Interviewer: One loop glutamate stands out at this site, held by two VL arginines in the starting antibody Fv. The target is an acyl carrier protein from an unclassified Mesorhizobium.

Target sequence: MSSIERPVSPSGDVDAGRAGPKPAEIKDWITSYIARLLDLKPSTIGRTQTFDEIGLDSMMTIVMTEELGLWLGREIDPTSAYDHPTIERFSTHISTVQSC

Starting design: VH: DVQLQESGPSLVKPSQTLSLTCSVTGDSITRGAWSWIRKFPGNRLEYMGFVDSDGNTKYNPSLKSRISITRDTSKNQYYLDLNSVTTEDTATYYCANGRRGYWGQGTLVTVSA VL: DIVLTQSPATLSVTPGNSVSLSCRASQSILLLVHWYQQKSHESPRLLIKYAELLESGIPSRFSGSGSGTDFTLSINSVETEDFGMYFCQQRLSRPRTFGGGTKLEIK

Predicted starting complex, target first:
């Protein structure tokens, strides 16, 4: 069965927190983050460009991923953007994963 | 203005379950990842595990079958249960929201016959 | 688990002098190291994020550097309130692990 089952019993499942983020919310957050980081207009940031094409180096991308995790309240693999290197692909991936 | 406070027994006998409560004020435990960290005599720190904003948990593999972290969002509290303790579990236990540097003051738990 | 080795274990310093504390990782952790201070009878306090980013409210005499496996926390002109324990933490992989600490004490 899935590795995401928690050790807490079903009766102790208090996952009453906010609903999981939607891909669009994650895309908007990432776009805004990059716009502030690089002093760009959000409209110039292509969601199918790779992060390096937008202007992020690998260290900026790792820091962005950690900051995204903080915003989401999740522990995200800090290197996961290497496998999903565009805003579109990364936001879709993040919307479907649990804390690592 | 965020505060975390540990509570629970200061003395636990070997083979029993160590149970601690973290009470959080000034922020909701539904926001962020909330963890337990312990400091052994000799100043070694160990990250024990966390419960995230979705209620999912991850544990240090060294503790996997013994540890449970749960929460009660209506009380804004989260909990540590550590089963089958030995004297090697003697430590100061902290609750924390690790990334933001929010830590409780810590509570010393001694495991002794 | 990724092991972090901090050195020296104890560092004695006269206030006003500068010091550097070392944290070495058993494998590359990129820049994913945080530094904490813990004074006597206090909770740990986050000082430095991502090897070199100073946390809000931390005095500018603290700085961090390094990447890969070798990291340094520097304190320029140590003040009496700086004495205590310093820990590095890696955040690349689970479980998150800490170094053994460096005790900074008055000479």

Designer: That is E75. Nearby, VH meets the G73–R74 loop and the C-terminus, while VL covers the helix bearing M59, I62 and E66. Every structure and binding effect here is computed, not measured. Numbering is sequential along each chain, and residues without VH or VL are the target's. The reference is the best design so far.

Interviewer: Is VH F50->R + VH D54->Y + VH T57->D predicted to improve on the start?

Designer: No, it is a large step backward, with no reliable pose. In the reference, VH F50 rests against E75 and S99, VH D54 pairs with R74, and VH T57 has no lasting contact. Tyrosine cannot replace that negative charge, though any of the three could be responsible.

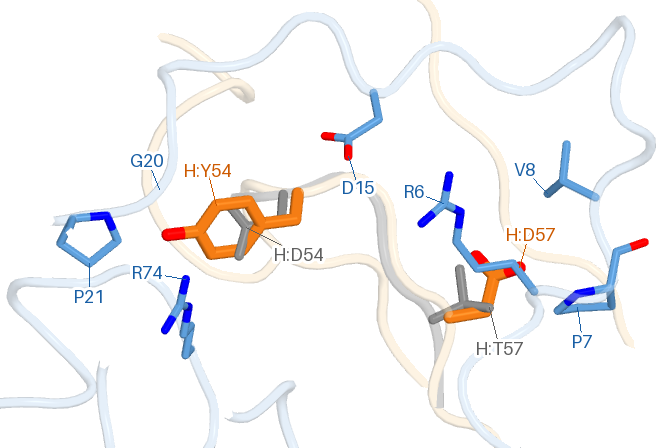
VH D54->Y + VH T57->D overlaid on the reference pose near R74 and D15, with old side chains gray, new ones orange and target residues blue. Here and below, any dashes link polar atoms that lie close in one sampled model; only those that persist from model to model count as bonds in the text.

Interviewer: Would I regret ordering VH S53->N + VH R99->Q?

Designer: No, predicted binding improves, and this becomes the reference. In CDR-H3, VH R99 touches only L70; glutamine also reaches E66 and E75 and hydrogen-bonds to the R74 backbone. VH N53 keeps the backbone-to-backbone bond with G73 but loses serine's other bonds to L72 and G73. The pose shifts, bonding VH G32 to L70 and VH T73 to D15. Glutamine's neutral amide plausibly suits the exposed backbone, but its effect is not isolated.

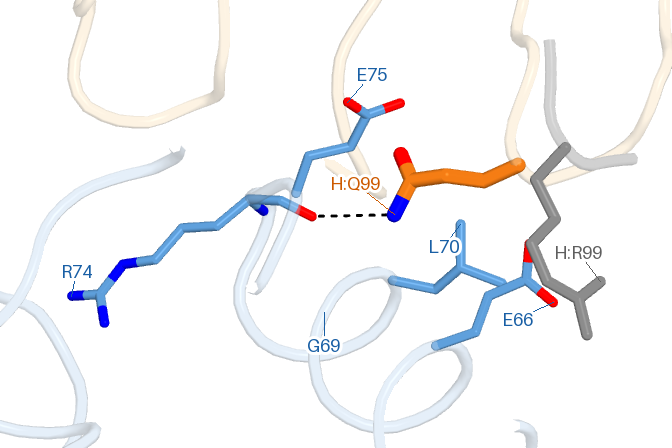
VH R99->Q among E66, L70, R74 and E75, with the old binder overlaid on the new pose.

Interviewer: Does VH D52->W + VH G55->T raise binding?

Designer: It doesn't; predicted binding falls steeply, and no dependable pose emerges. Tryptophan replaces a small side chain that hydrogen-bonds to S99 and may crowd it. VH G55 has no steady contact, but threonine could restrict the CDR-H2 turn.

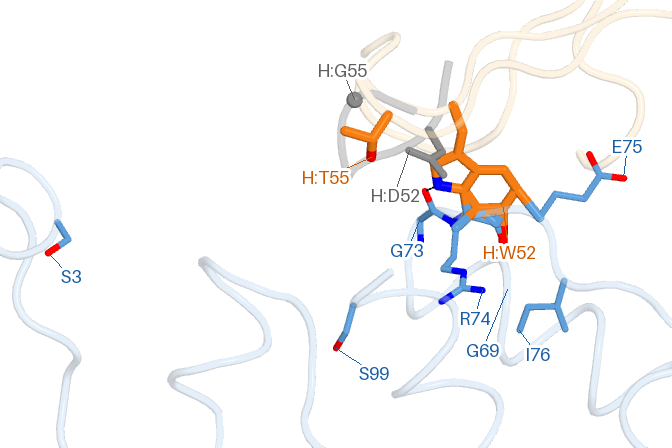
VH D52->W + VH G55->T near G73, R74, E75 and S99.

Interviewer: Is VH G32->R + VL L53->Y likely to gain or lose affinity?

Designer: Likely to lose it. VH R32 trades glycine's backbone bond with L70 for a salt bridge to D13. VL Y53 leaves M59 and only grazes S3 and E5. As the pose shifts, VH D54 loses R74 and VH T73 loses D15, which may outweigh the new bonds.

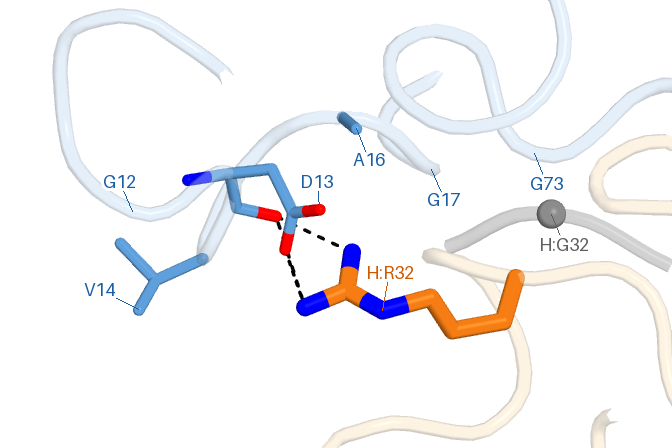
VH G32->R near D13 and G73, with the old binder overlaid on the new pose.

Interviewer: Does VH G32->Q + VH A33->V + VL L32->Y make a weaker binder?

Designer: It is predicted to be stronger, in fact, and becomes the reference. VH V33 fits against G73, R74 and E75, where alanine scarcely reaches. VL Y32 keeps leucine's contacts with I62 and P78 and adds a hydrogen bond to the P78 backbone. VH Q32 gives up the L70 bond and just brushes G73. Fuller packing in the shifted pose may explain the gain.

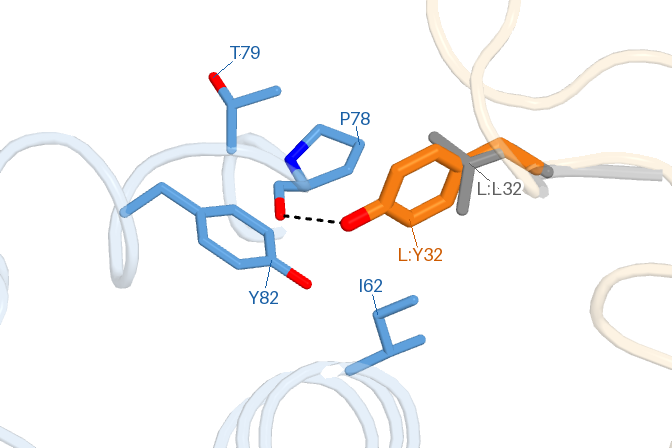
VL L32->Y beside I62, P78 and T79.

Interviewer: Is VH K58->L + VH R100->K + VL Y50->K an improvement?

Designer: No, the prediction is a major step backward. The pose moves, yet VH L58 still touches C100 and VH K100 still touches L70. VL K50 loses tyrosine's contact with M59 and swaps its hydrogen bond to E66 for a salt bridge. These modest changes don't explain so large a drop.

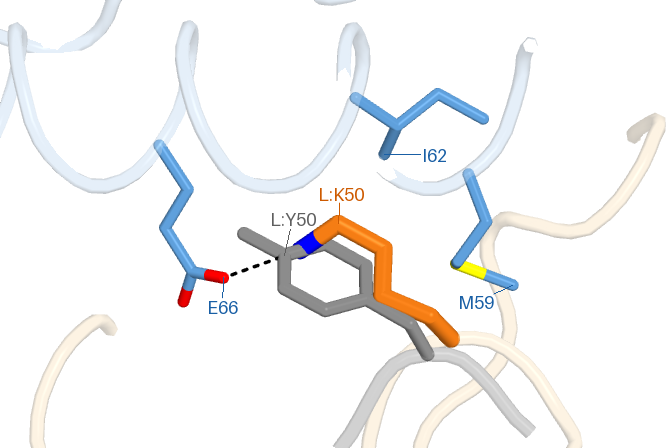
VL Y50->K beside M59, I62 and E66.

Interviewer: Would I regret VH R31->M + VH K58->S + VL Y32->L?

Designer: Probably; modelled binding gets worse. VH M31 settles against L72, where arginine had only glancing contacts nearby. But the short VH S58 loses C100, VL L32 cannot bond to the P78 backbone, and the shifted pose breaks the VH D54 salt bridge with R74. Those losses may together exceed the gain.

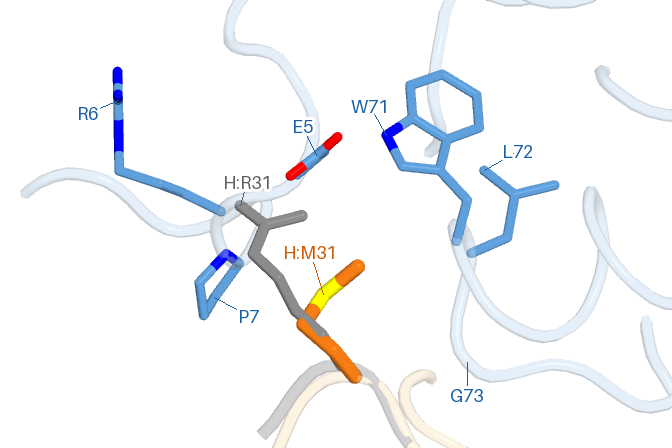
VH R31->M near W71, L72 and G73.

Interviewer: Say whether VH N53->F + VH R100->Q raises binding.

Designer: It lowers it sharply in the prediction, leaving no trustworthy pose. In the reference, VH N53 bonds to the backbone of L72 and G73, and VH R100 leans on L70. A phenyl ring may be too bulky for that close approach, though the glutamine could also matter.

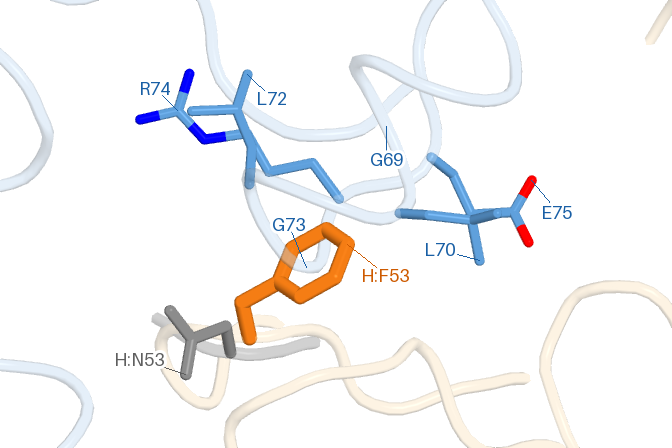
VH N53->F overlaid on the reference pose near L72, G73 and R74.

Interviewer: Should VH K58->R + VL L31->F gain or lose affinity?

Designer: It is expected to lose a great deal. VH R58 keeps C100 and adds a hydrogen bond to the S99 backbone, while VL F31 loses leucine's hold on I62. The rigid ring may fit that helix poorly, but one lost contact hardly accounts for the whole decline.

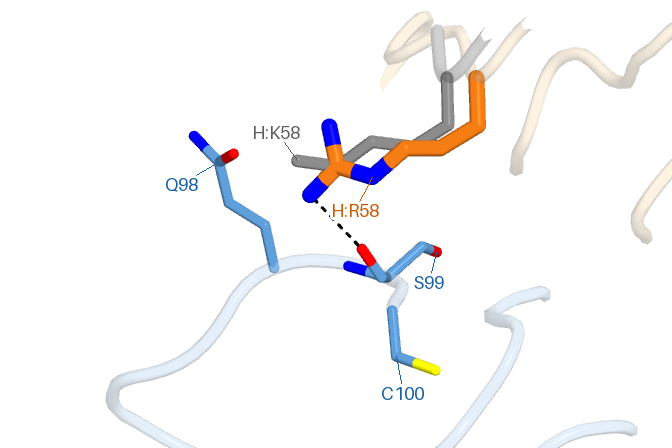
VH K58->R beside Q98, S99 and C100.

Interviewer: Is the VH N53->L + VL Y50->A mutant a weaker binder?

Designer: Yes, it is predicted to be weaker. VH L53 lies against L72, G73 and R74, keeping the G73 backbone bond but not the one to L72. VL A50 loses the E66 bond and barely reaches the helix. The pose shifts, and although VL K49 gains E67, VL R91 loses E75 and VL L53 loses M59. Thinner coverage of the helix is one possible cause.

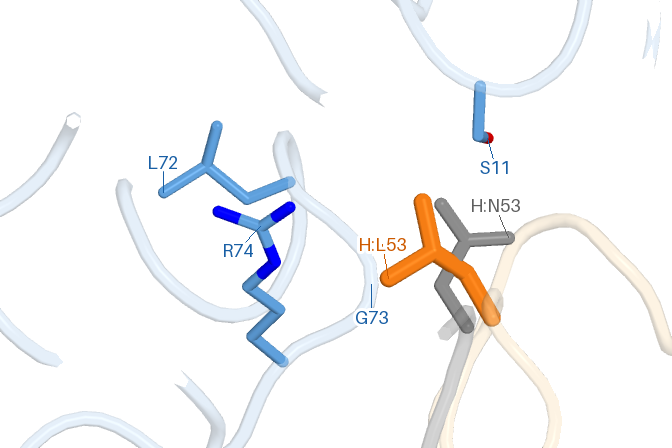
VH N53->L near L72, G73 and R74, with the old binder overlaid on the new pose.

Interviewer: Does VH D54->E + VL Y32->L + VL Y50->L improve on the reference?

Designer: No, it is predicted to be roughly equal, so the reference stays. VH E54 preserves the R74 salt bridge. Both tyrosine hydrogen bonds disappear, but VL L32 covers I62 and P78, VL L50 covers I62 and V63, and VL L31 picks up M59. Hydrophobic coverage may therefore matter more here than those bonds.

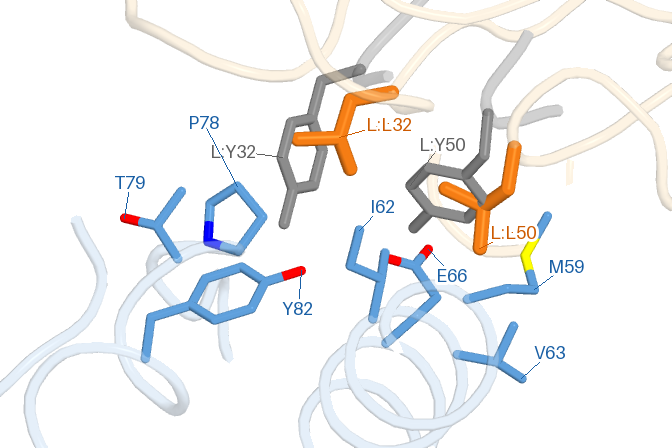
VL Y50->L + VL Y32->L near I62, V63, E66 and P78.

Interviewer: Is VH V33->Q + VL L53->H an order I'd regret?

Designer: Probably; computed binding is far worse, without a credible pose. In the reference, VH V33 sits against G73, R74 and E75, and VL L53 against M59. Both replacements are more polar, which may spoil these nonpolar contacts.

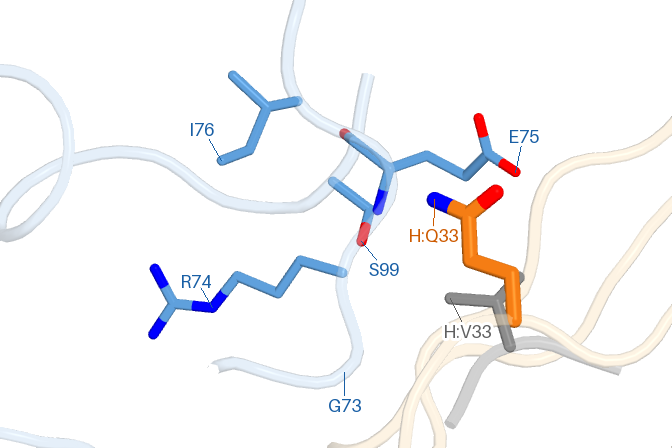
VH V33->Q overlaid on the reference pose near G73, R74 and E75.

Interviewer: Does VH F50->H + VL Y32->V increase binding?

Designer: No, predicted binding drops a long way. VH H50 keeps E75 but loses S99. VL V32 retains I62 and P78 without the hydrogen bond. Since a mutant with leucine there holds level without that bond, suspicion falls on the histidine or on valine's shorter reach.

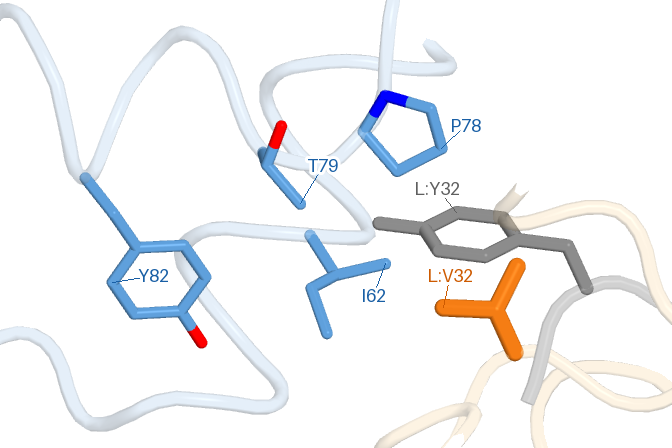
VL Y32->V beside I62, P78 and T79.

Interviewer: Which way is affinity likely to go with VH R100->I + VL Y32->F?

Designer: Likely down. VH I100 still meets L70, and VL F32 still meets I62 and P78. The missing hydroxyl costs the P78 bond, but leucine lacks it too, so the contacts leave this result unsettled.

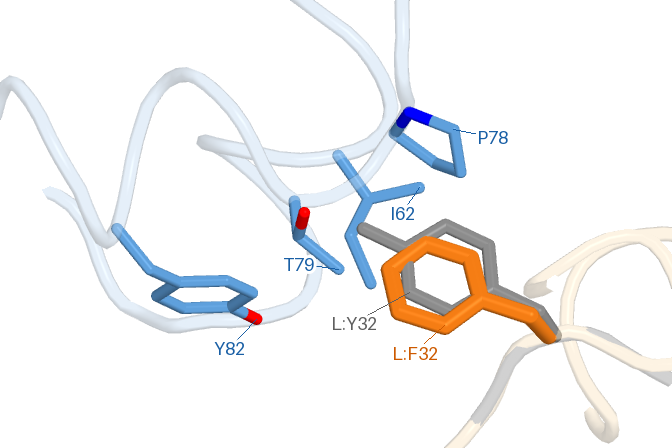
VL Y32->F beside I62, P78 and T79.

Interviewer: Does VH N53->A + VL L30->D weaken the binder?

Designer: No, it is modelled as stronger and becomes the reference. VH A53 loses the L72 bond but still nestles against G73 with the backbone bond intact. VL L30 only skims T79, and aspartate makes no steady contact. A small residue may suit the G73 loop, though the contacts don't explain the gain.

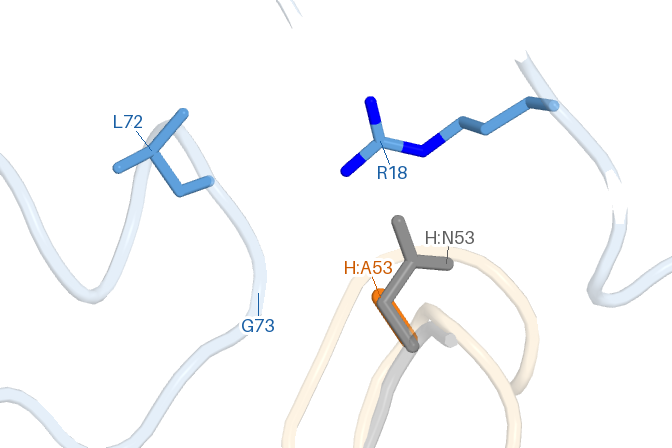
VH N53->A near R18, L72 and G73.

Interviewer: Which design is best overall?

Designer: That one, predicted to be far better than the start, with a confidently modelled interface. It carries VH G32->Q + VH A33->V + VH S53->A + VH R99->Q + VL L30->D + VL L32->Y.

Final design: VH: DVQLQESGPSLVKPSQTLSLTCSVTGDSITRQVWSWIRKFPGNRLEYMGFVDADGNTKYNPSLKSRISITRDTSKNQYYLDLNSVTTEDTATYYCANGQRGYWGQGTLVTVSA VL: DIVLTQSPATLSVTPGNSVSLSCRASQSIDLYVHWYQQKSHESPRLLIKYAELLESGIPSRFSGSGSGTDFTLSINSVETEDFGMYFCQQRLSRPRTFGGGTKLEIK

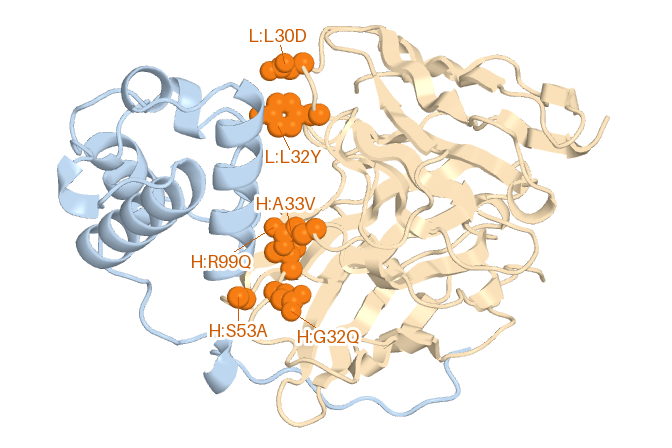
The final complex, with the target pale blue, the binder pale orange and side chains that differ from the start as orange spheres.

Interviewer: What does this target want from a binder?

Designer: Along the G73–E75 loop, the predictions favor valine at VH 33, a small residue at VH 53 and glutamine at VH 99. Charges pair up around it: an acid at VH 54 for R74, and VL R91 and VL R96 for E75. VH F50, VH D52 and VH K58 hold the C-terminus. On the VL side, they favor leucines at VL 31 and VL 53 and tyrosines at VL 32 and VL 50, covering M59, I62 and P78; leucines can replace both tyrosines in one combination. VH framework residues add contacts with the target's N-terminal stretch.

They disfavor mutants with bulky residues at VH 52 or VH 53, polar replacements at VH 33 or VH 50, or changes to VH K58 or VH R100, and an added salt bridge is no guarantee of a gain. Every substitution comes with others, so each single-position preference remains an inference.